Side-chain edits in a minibinder against a thioredoxin family protein

The starting design is a 72-residue minibinder that lays two helices and their connecting loop against a thioredoxin family protein from Rhodobacterales. All structures here are modeled, and every statement about binding is a prediction drawn from them, not a measurement.

Target sequence: MIKLLAFLFAVAVPTTASADLYLLMAEEDGCIWCERWNDEIAHIYPKTAEGRVAPLQRYDLHGETPDVVFERRVHFTPTFILVDDGRELGRIEGYPGEDFFWGLLSLMFDRANVSLDQKG

Starting design: MDDEDGPLGETRRERDERAKKAAKKALERYIAQLRASPNDGKEDIEEAVEEATRQFVAFMNSKGFDGEAILQ

Predicted complex (target, then binder):
């Protein structure tokens, strides 16, 4: 007479909505344009529609390369790569300044058919 | 002048010209950044410059401009 069961009904898997979609930033020590992006954009990015849809991930260009199918080698820092399900959908090489960066990012999302509205 | 009585589209034309000039200047700075990169060979740099230029044209076209005309 063990009424245990069904109480696992609270097995609510936490929603670790693994964002299969994210923005990957290749960076390296001494990268002046990475520092500039960090100063101008990094603190804003997670608060934007873009940042909520494609959260930022970072990697050191000279360190371990993430498990991503890149369209071509990554040469520049910074390089921003839109990744979905481990595959590159597009990239921005270098940092073109604030206004141009947001414009290119929006265009990259549009070309990848990424909606800026969170689906829910 | 932001005069409501001005010729139709005059203020808009001036804003568009300033936007195009600013965008072209931003592209020139961006290209200079790519060409100054210490990590890449000349072929890789020129490929990145060509892609940046295509992205610029596509972006300006998406905003209703003639991106190719802006490059001239």
């Amino acid at each position: 007479m063990i009424k245990l069961l069904a109480f696992l009904f609270a097995v609510a898997v936490p929603t670790t909505a693994s964002a299969d979609l994210y923005l990957l930033m290749a960076e390296e020590d001494g990268c002046i344009w990475c520092e500039r992006w960090n100063d101008e954009i990094a603190h804003i990015y997670p608060k934007t529609a873009e940042g909520r849809v494609a959260p930022l991930q970072r990697y050191d260009l000279h360190g371990e390369t993430p498990d991503v199918v890149f369209e071509r080698r990554v040469h520049f820092t910074p390089t921003f790569i839109l990744v979905d399900d481990g595959r590159e959908l597009g990239r921005i090489e270098g940092y073109p300044g604030e206004d141009f960066f947001w414009g290119l990012l929006s265009l990259m999302f549009d070309r990848a058919n990424v909606s800026l509205d969170q689906k829910g | 002048m932001d005069d409501e009585d001005g010729p139709l589209g005059e203020t808009r034309r001036e804003r568009d010209e300033r936007a195009k000039k600013a965008a072209k200047k931003a592209l020139e700075r961006y290209i200079a950044q790519l060409r100054a990169s210490p990590n890449d060979g000349k072929e890789d740099i020129e490929e990145a410059v060509e892609e940046a230029t295509r992205q610029f044209v596509a972006f300006m076209n998406s905003k209703g401009f003639d991106g190719e005309a802006i490059l001239q």

On the binder's first helix, Y30 and Q33 hydrogen-bond to the backbone of target E93 and Y95, respectively. The binder's loop and the start of its second helix gather around target H75 and F76. Farther along that helix, Q55 hydrogen-bonds to the backbone of target R91, while F56 and F59 rest against target F100. Each mutant below is compared with the working design, the best one so far.

What does S to I at position 37 do? The predicted effect is strongly negative. The serine sits in the binder's loop against target F76, but the mutant cannot be placed on the target with confidence, so its contacts are unknown. A bulky, branched side chain may simply not fit here. The serine stays.

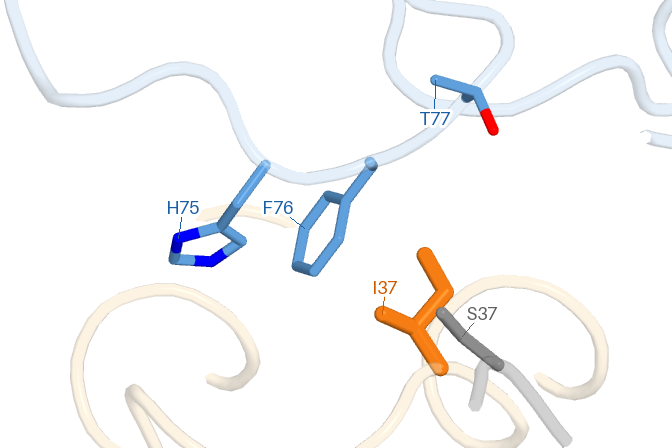
S to I at position 37 near target H75, F76 and T77, with the old side chain gray, the new one orange and target residues blue. Each close-up shows one of several predicted models, with close polar atoms joined by dashes; the text goes by what most predictions agree on, which may be fewer bonds.

How does Y to W at position 30 fare? This mutant is predicted to bind more tightly, and it becomes the working design. Tryptophan keeps the hydrogen bond to the target's E93 backbone and the contact with P96, trading packing along E93, G94 and Y95 for target L104. Its larger ring system probably suits this hydrophobic patch, even though binder N39 loses its bond to target E28 and binder D40 stops leaning on target H75.

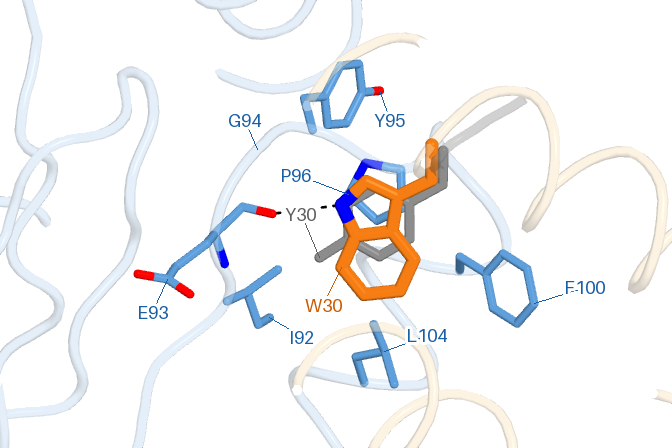
Y to W at position 30, with target E93, P96, F100 and L104.

What about Q to I at position 33? The result is a much poorer predicted binder. From the first helix, glutamine touches target W33 and G94 and hydrogen-bonds to the Y95 backbone. Isoleucine, with no polar side-chain atoms, retains only target W33, and binder D44 and I45 also lose their contacts. The missing hydrogen bond is a likely cause, and glutamine is kept.

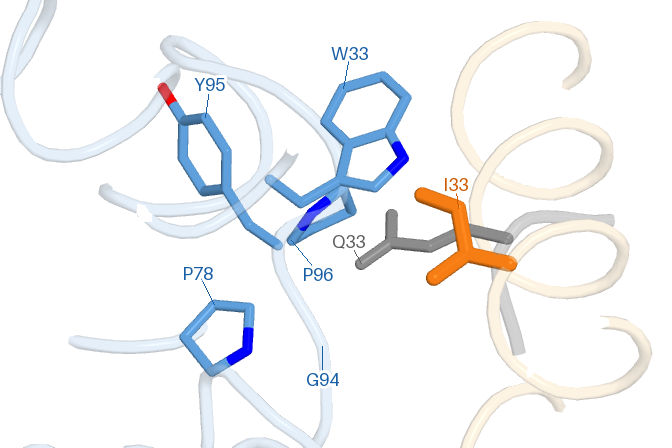
Q to I at position 33, with target W33, G94 and Y95.

What happens with W in place of a smaller residue, I to W at position 45? Predicted binding is about the same, so isoleucine remains. Either side chain lies against target F76 from early in the second helix. The larger ring finds no further partner, which may be why it adds nothing.

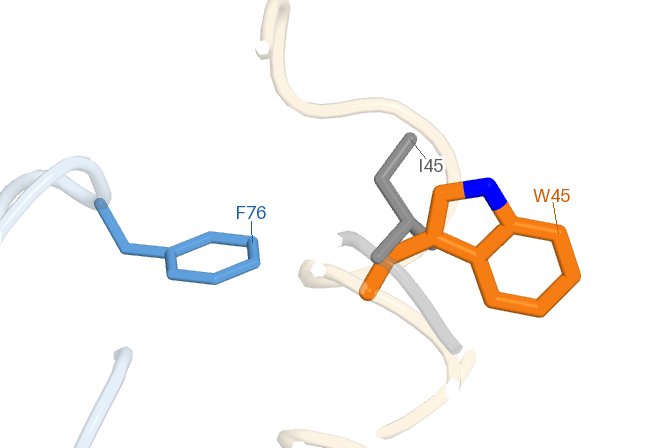
I to W at position 45, beside target F76.

How does Q to Y at position 33 compare? It is predicted to bind far more weakly and is set aside. Tyrosine preserves the packing against target W33 and G94, but hydrogen-bonds to the backbone of target T77 instead of Y95. Together with the isoleucine mutant, this suggests that the site needs glutamine's particular reach and geometry, and that another hydrogen bond is no substitute.

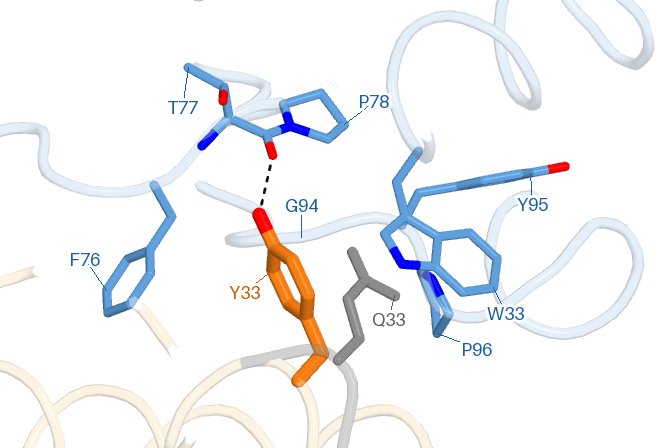
Q to Y at position 33, with target W33, T77, G94 and Y95.

What comes of L to V at position 27? The predicted effect is neutral, and leucine stays. This first-helix residue only grazes target F100, and the shorter valine makes no lasting contact, although binder M60 now meets F100. Position 27 seems to lie at the margin of the interface.

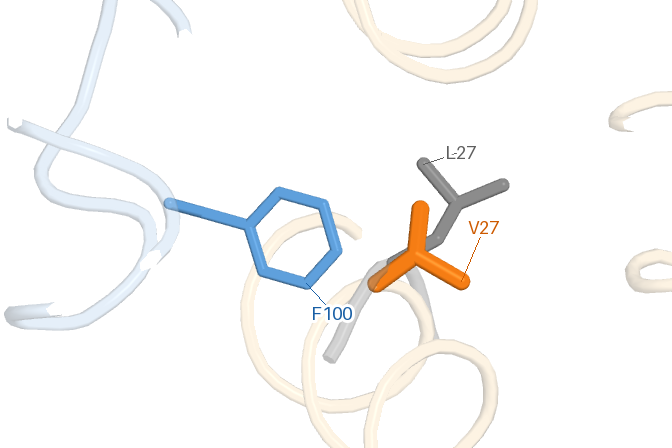
L to V at position 27, near target F100.

And A to F at position 23? Predicted binding hardly moves, so the edit is dropped. Alanine, on the first helix, just brushes target F100. Two aromatic rings can stack, but the new phenylalanine never settles against the target; it is binder W30 that picks up a contact with F100.

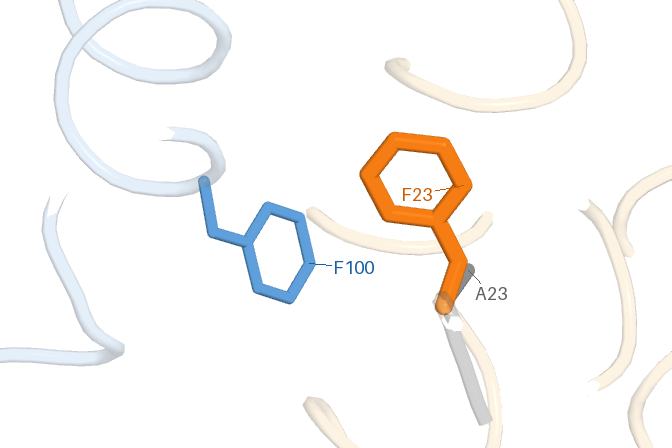
A to F at position 23, near target F100.

What is the effect of F to R at position 59? The mutant is a better predicted binder and takes over as the working design. Arginine still lies against target F100 and G103, presumably through its long hydrocarbon stem, but gives up phenylalanine's contact with target L104. Binder A23 and M60 both come to touch F100. Removing the rigid ring may let the helices settle differently, though the contacts do not establish the cause.

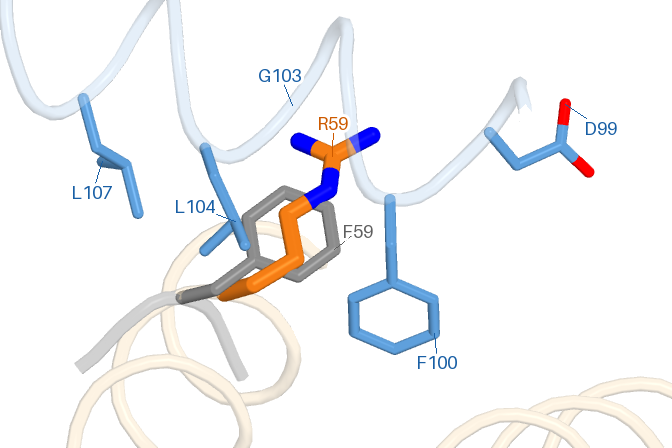
F to R at position 59, with target D99, F100, G103 and L104.

Where does A to I at position 48 lead? The predicted effect is large and negative, so alanine is retained. Alanine faces target F76 from the second helix. Isoleucine touches both F76 and target E93, while binder Q55 comes away from target L104. The extra bulk probably wedges into a snug spot and shifts the helix.

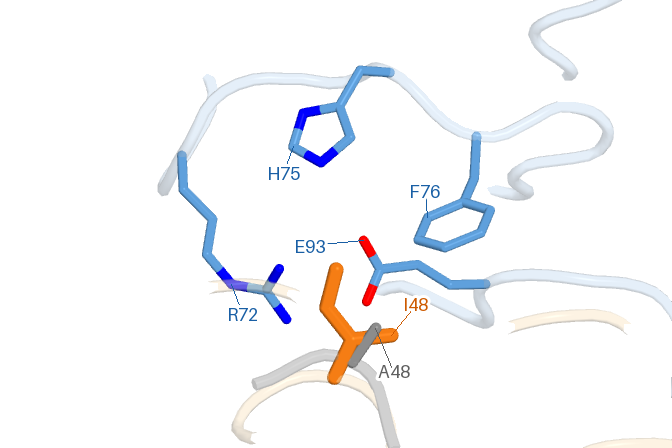
A to I at position 48, with target R72, H75, F76 and E93.

How does Q to L at position 55 turn out? This mutant is predicted to bind more weakly and is not kept. Glutamine hydrogen-bonds to the target's R91 backbone and rests on L104, whereas leucine only skims target R91, L104, L107 and R111. It appears to surrender a directed polar bond without finding firm hydrophobic packing in return.

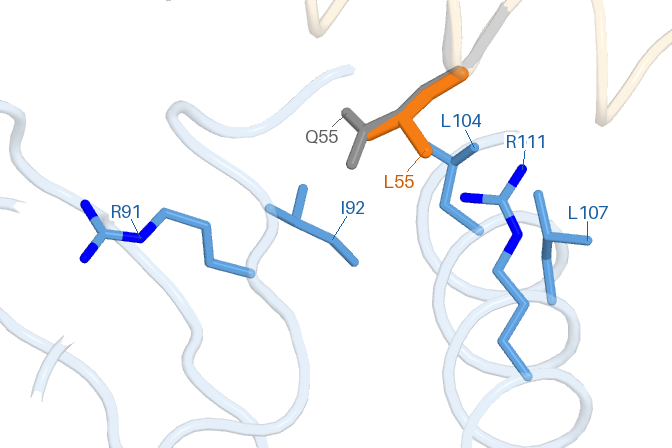
Q to L at position 55, with target R91, L104, L107 and R111.

What does A to M at position 26 bring? It gives an equally good predicted binder, near enough, and alanine stays. Methionine keeps this first-helix position's contact with target F100 and extends to P96. Elsewhere, binder R59 gains target L107 and binder A23 loses F100, so the shifts may roughly cancel.

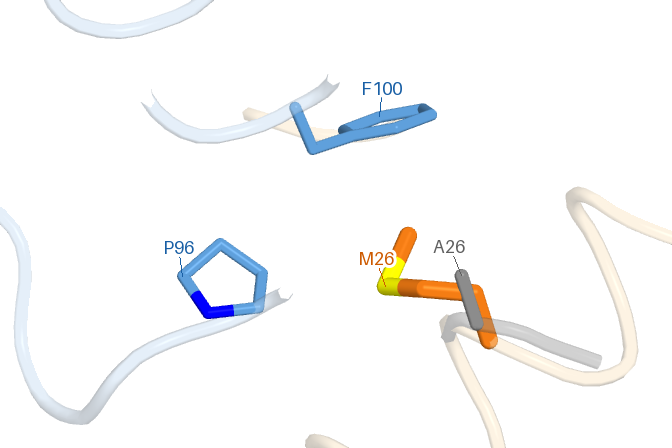
A to M at position 26, with target P96 and F100.

What follows from M to N at position 60? Predicted binding is much weaker, and methionine is kept. Late in the second helix, it lies against target F100, a contact the shorter, polar asparagine cannot hold. Binder A23 also loses F100, and binder Q55 loses target L104. A polar group here may unsettle the surrounding hydrophobic packing.

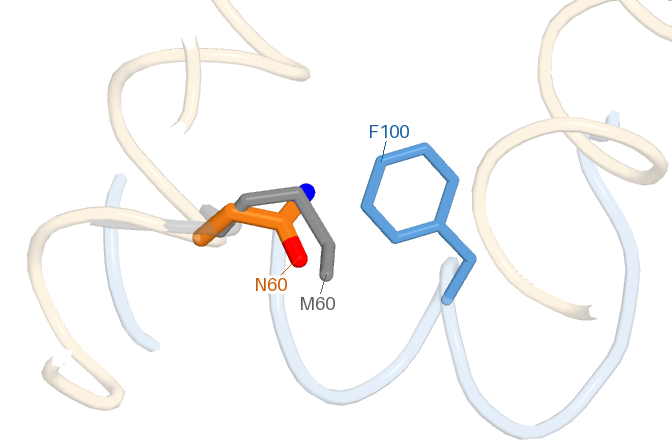
M to N at position 60, near target F100.

How about I to Q at position 45? There is no appreciable predicted effect, and the working design stands. Isoleucine sits against target F76, which glutamine scarcely reaches. Since tryptophan is tolerated too, this particular contact probably contributes little.

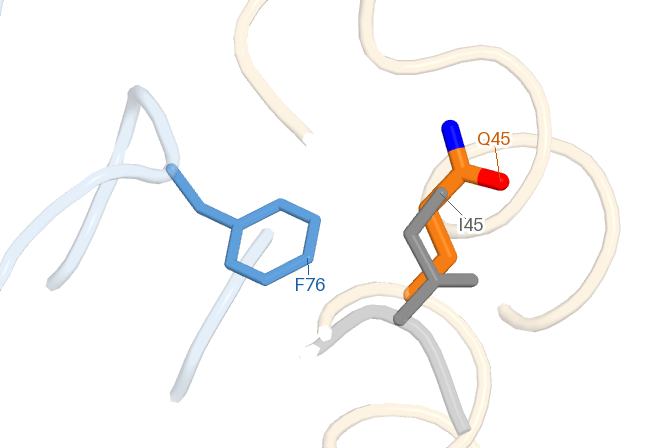
I to Q at position 45, beside target F76.

What does D to A at position 40 do? The predicted effect is positive, and the edit is carried forward. Although this loop aspartate bonds to target H75 in the starting design, by now it has no stable contact. Alanine nestles against target H75 and F76, while binder N39 regains its hydrogen bond to target E28 and touches L61. Shedding a charge with no target partner plausibly lets the loop sit closer.

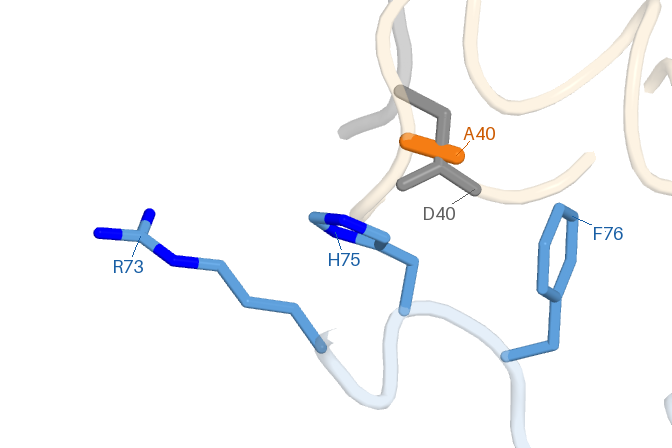
D to A at position 40, with target R73, H75 and F76.

How does R to T at position 59 fare? It is predicted to bind about as tightly, so arginine remains. In the current working design, arginine forms a salt bridge with target D99. Threonine loses that but still touches target F100 and G103. Binder A23, A26 and Q55 lose packing contacts as W30 and A58 gain them. The salt bridge seems dispensable, perhaps because water competes for both charges.

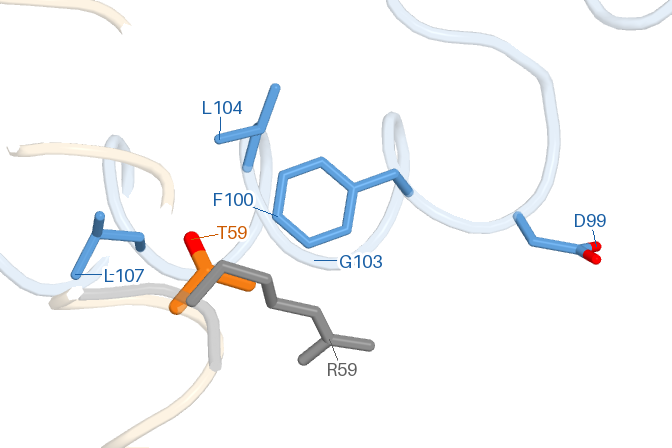
R to T at position 59, with target D99, F100 and G103.

And A to G at position 58? Predicted binding is essentially unchanged, and alanine stays. Both residues make only glancing contact with target L107 from the second helix, so the methyl group probably does little at the interface.

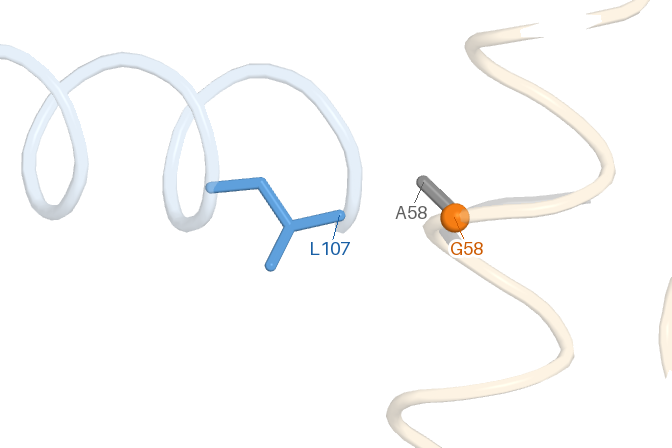
A to G at position 58, near target L107.

What happens with R to M at position 59? The predicted effect is neutral, and the edit is not adopted. Methionine forfeits the salt bridge to target D99, keeps F100 and G103, and adds L104. Binder A58 gains target L107, while binder Q55 loses L104 and M60 loses F100. Tolerating these losses hints that the asparagine at position 60 disturbs more than its own contact.

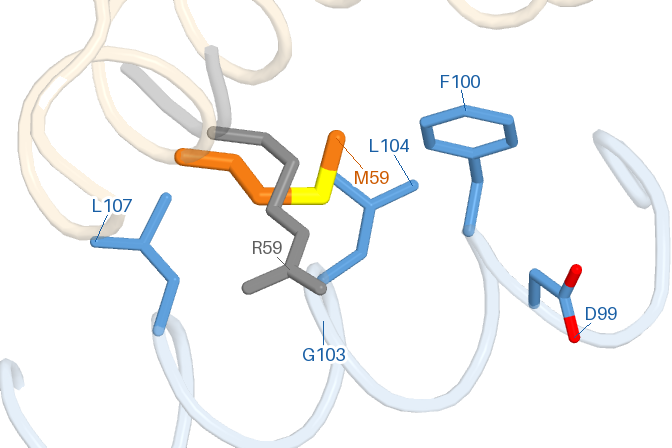
R to M at position 59, with target D99, F100, G103 and L104.

What about W to F at position 30? This is a far poorer predicted binder, so tryptophan is retained. Phenylalanine spreads over target E93, G94, Y95, P96 and F100, but lacks the hydrogen bond to the E93 backbone and misses L104. Binder A23 and A26 also lose target F100, and binder Q33 loses G94. Tyrosine and tryptophan both supply that bond, which suggests that ring packing alone cannot replace it.

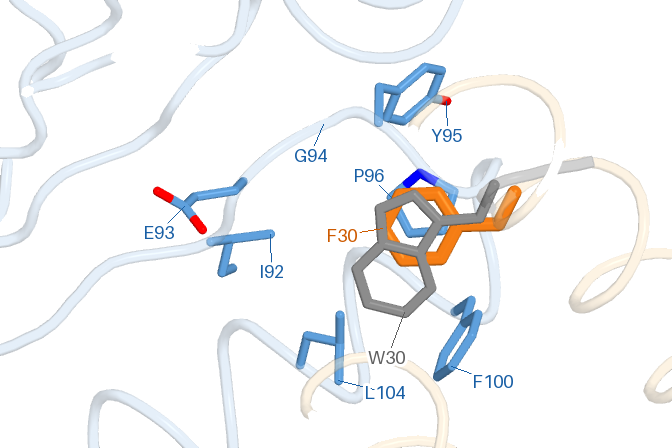
W to F at position 30, with target E93, P96, F100 and L104.

The best design overall combines Y to W at position 30, F to R at position 59 and D to A at position 40. It is predicted to bind far more tightly than the start, and its interface is modeled with confidence.

Final design: MDDEDGPLGETRRERDERAKKAAKKALERWIAQLRASPNAGKEDIEEAVEEATRQFVARMNSKGFDGEAILQ

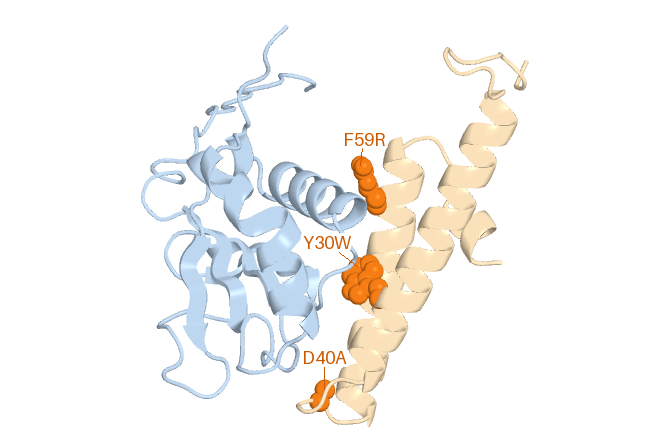
The whole final complex, with the target pale blue, the binder pale orange and the side chains that differ from the start as orange spheres.

What does this target want from a binder? The predictions favor side chains that hydrogen-bond to its backbone: binder W30 to target E93, binder Q33 to target Y95, and binder Q55 to target R91. Position 30 does best with a large aromatic that both donates a hydrogen bond and reaches target P96 and L104. Around target H75 and F76, the models prefer small, uncharged residues, namely binder S37, A40 and A48. Beside target F100 they favor a hydrophobic methionine at binder position 60; binder F56 also lies there but is untested. At position 59, arginine is preferred to phenylalanine, and threonine or methionine serves about as well as arginine.

The predictions argue against isoleucine's bulk at binder positions 37 and 48, a short polar residue at 60, and any loss or redirection of the hydrogen bonds from 30, 33 and 55. Positions 23, 26, 27, 45 and 58 tolerate the edits tried without benefit, and touching more of the target does not by itself make a better predicted binder.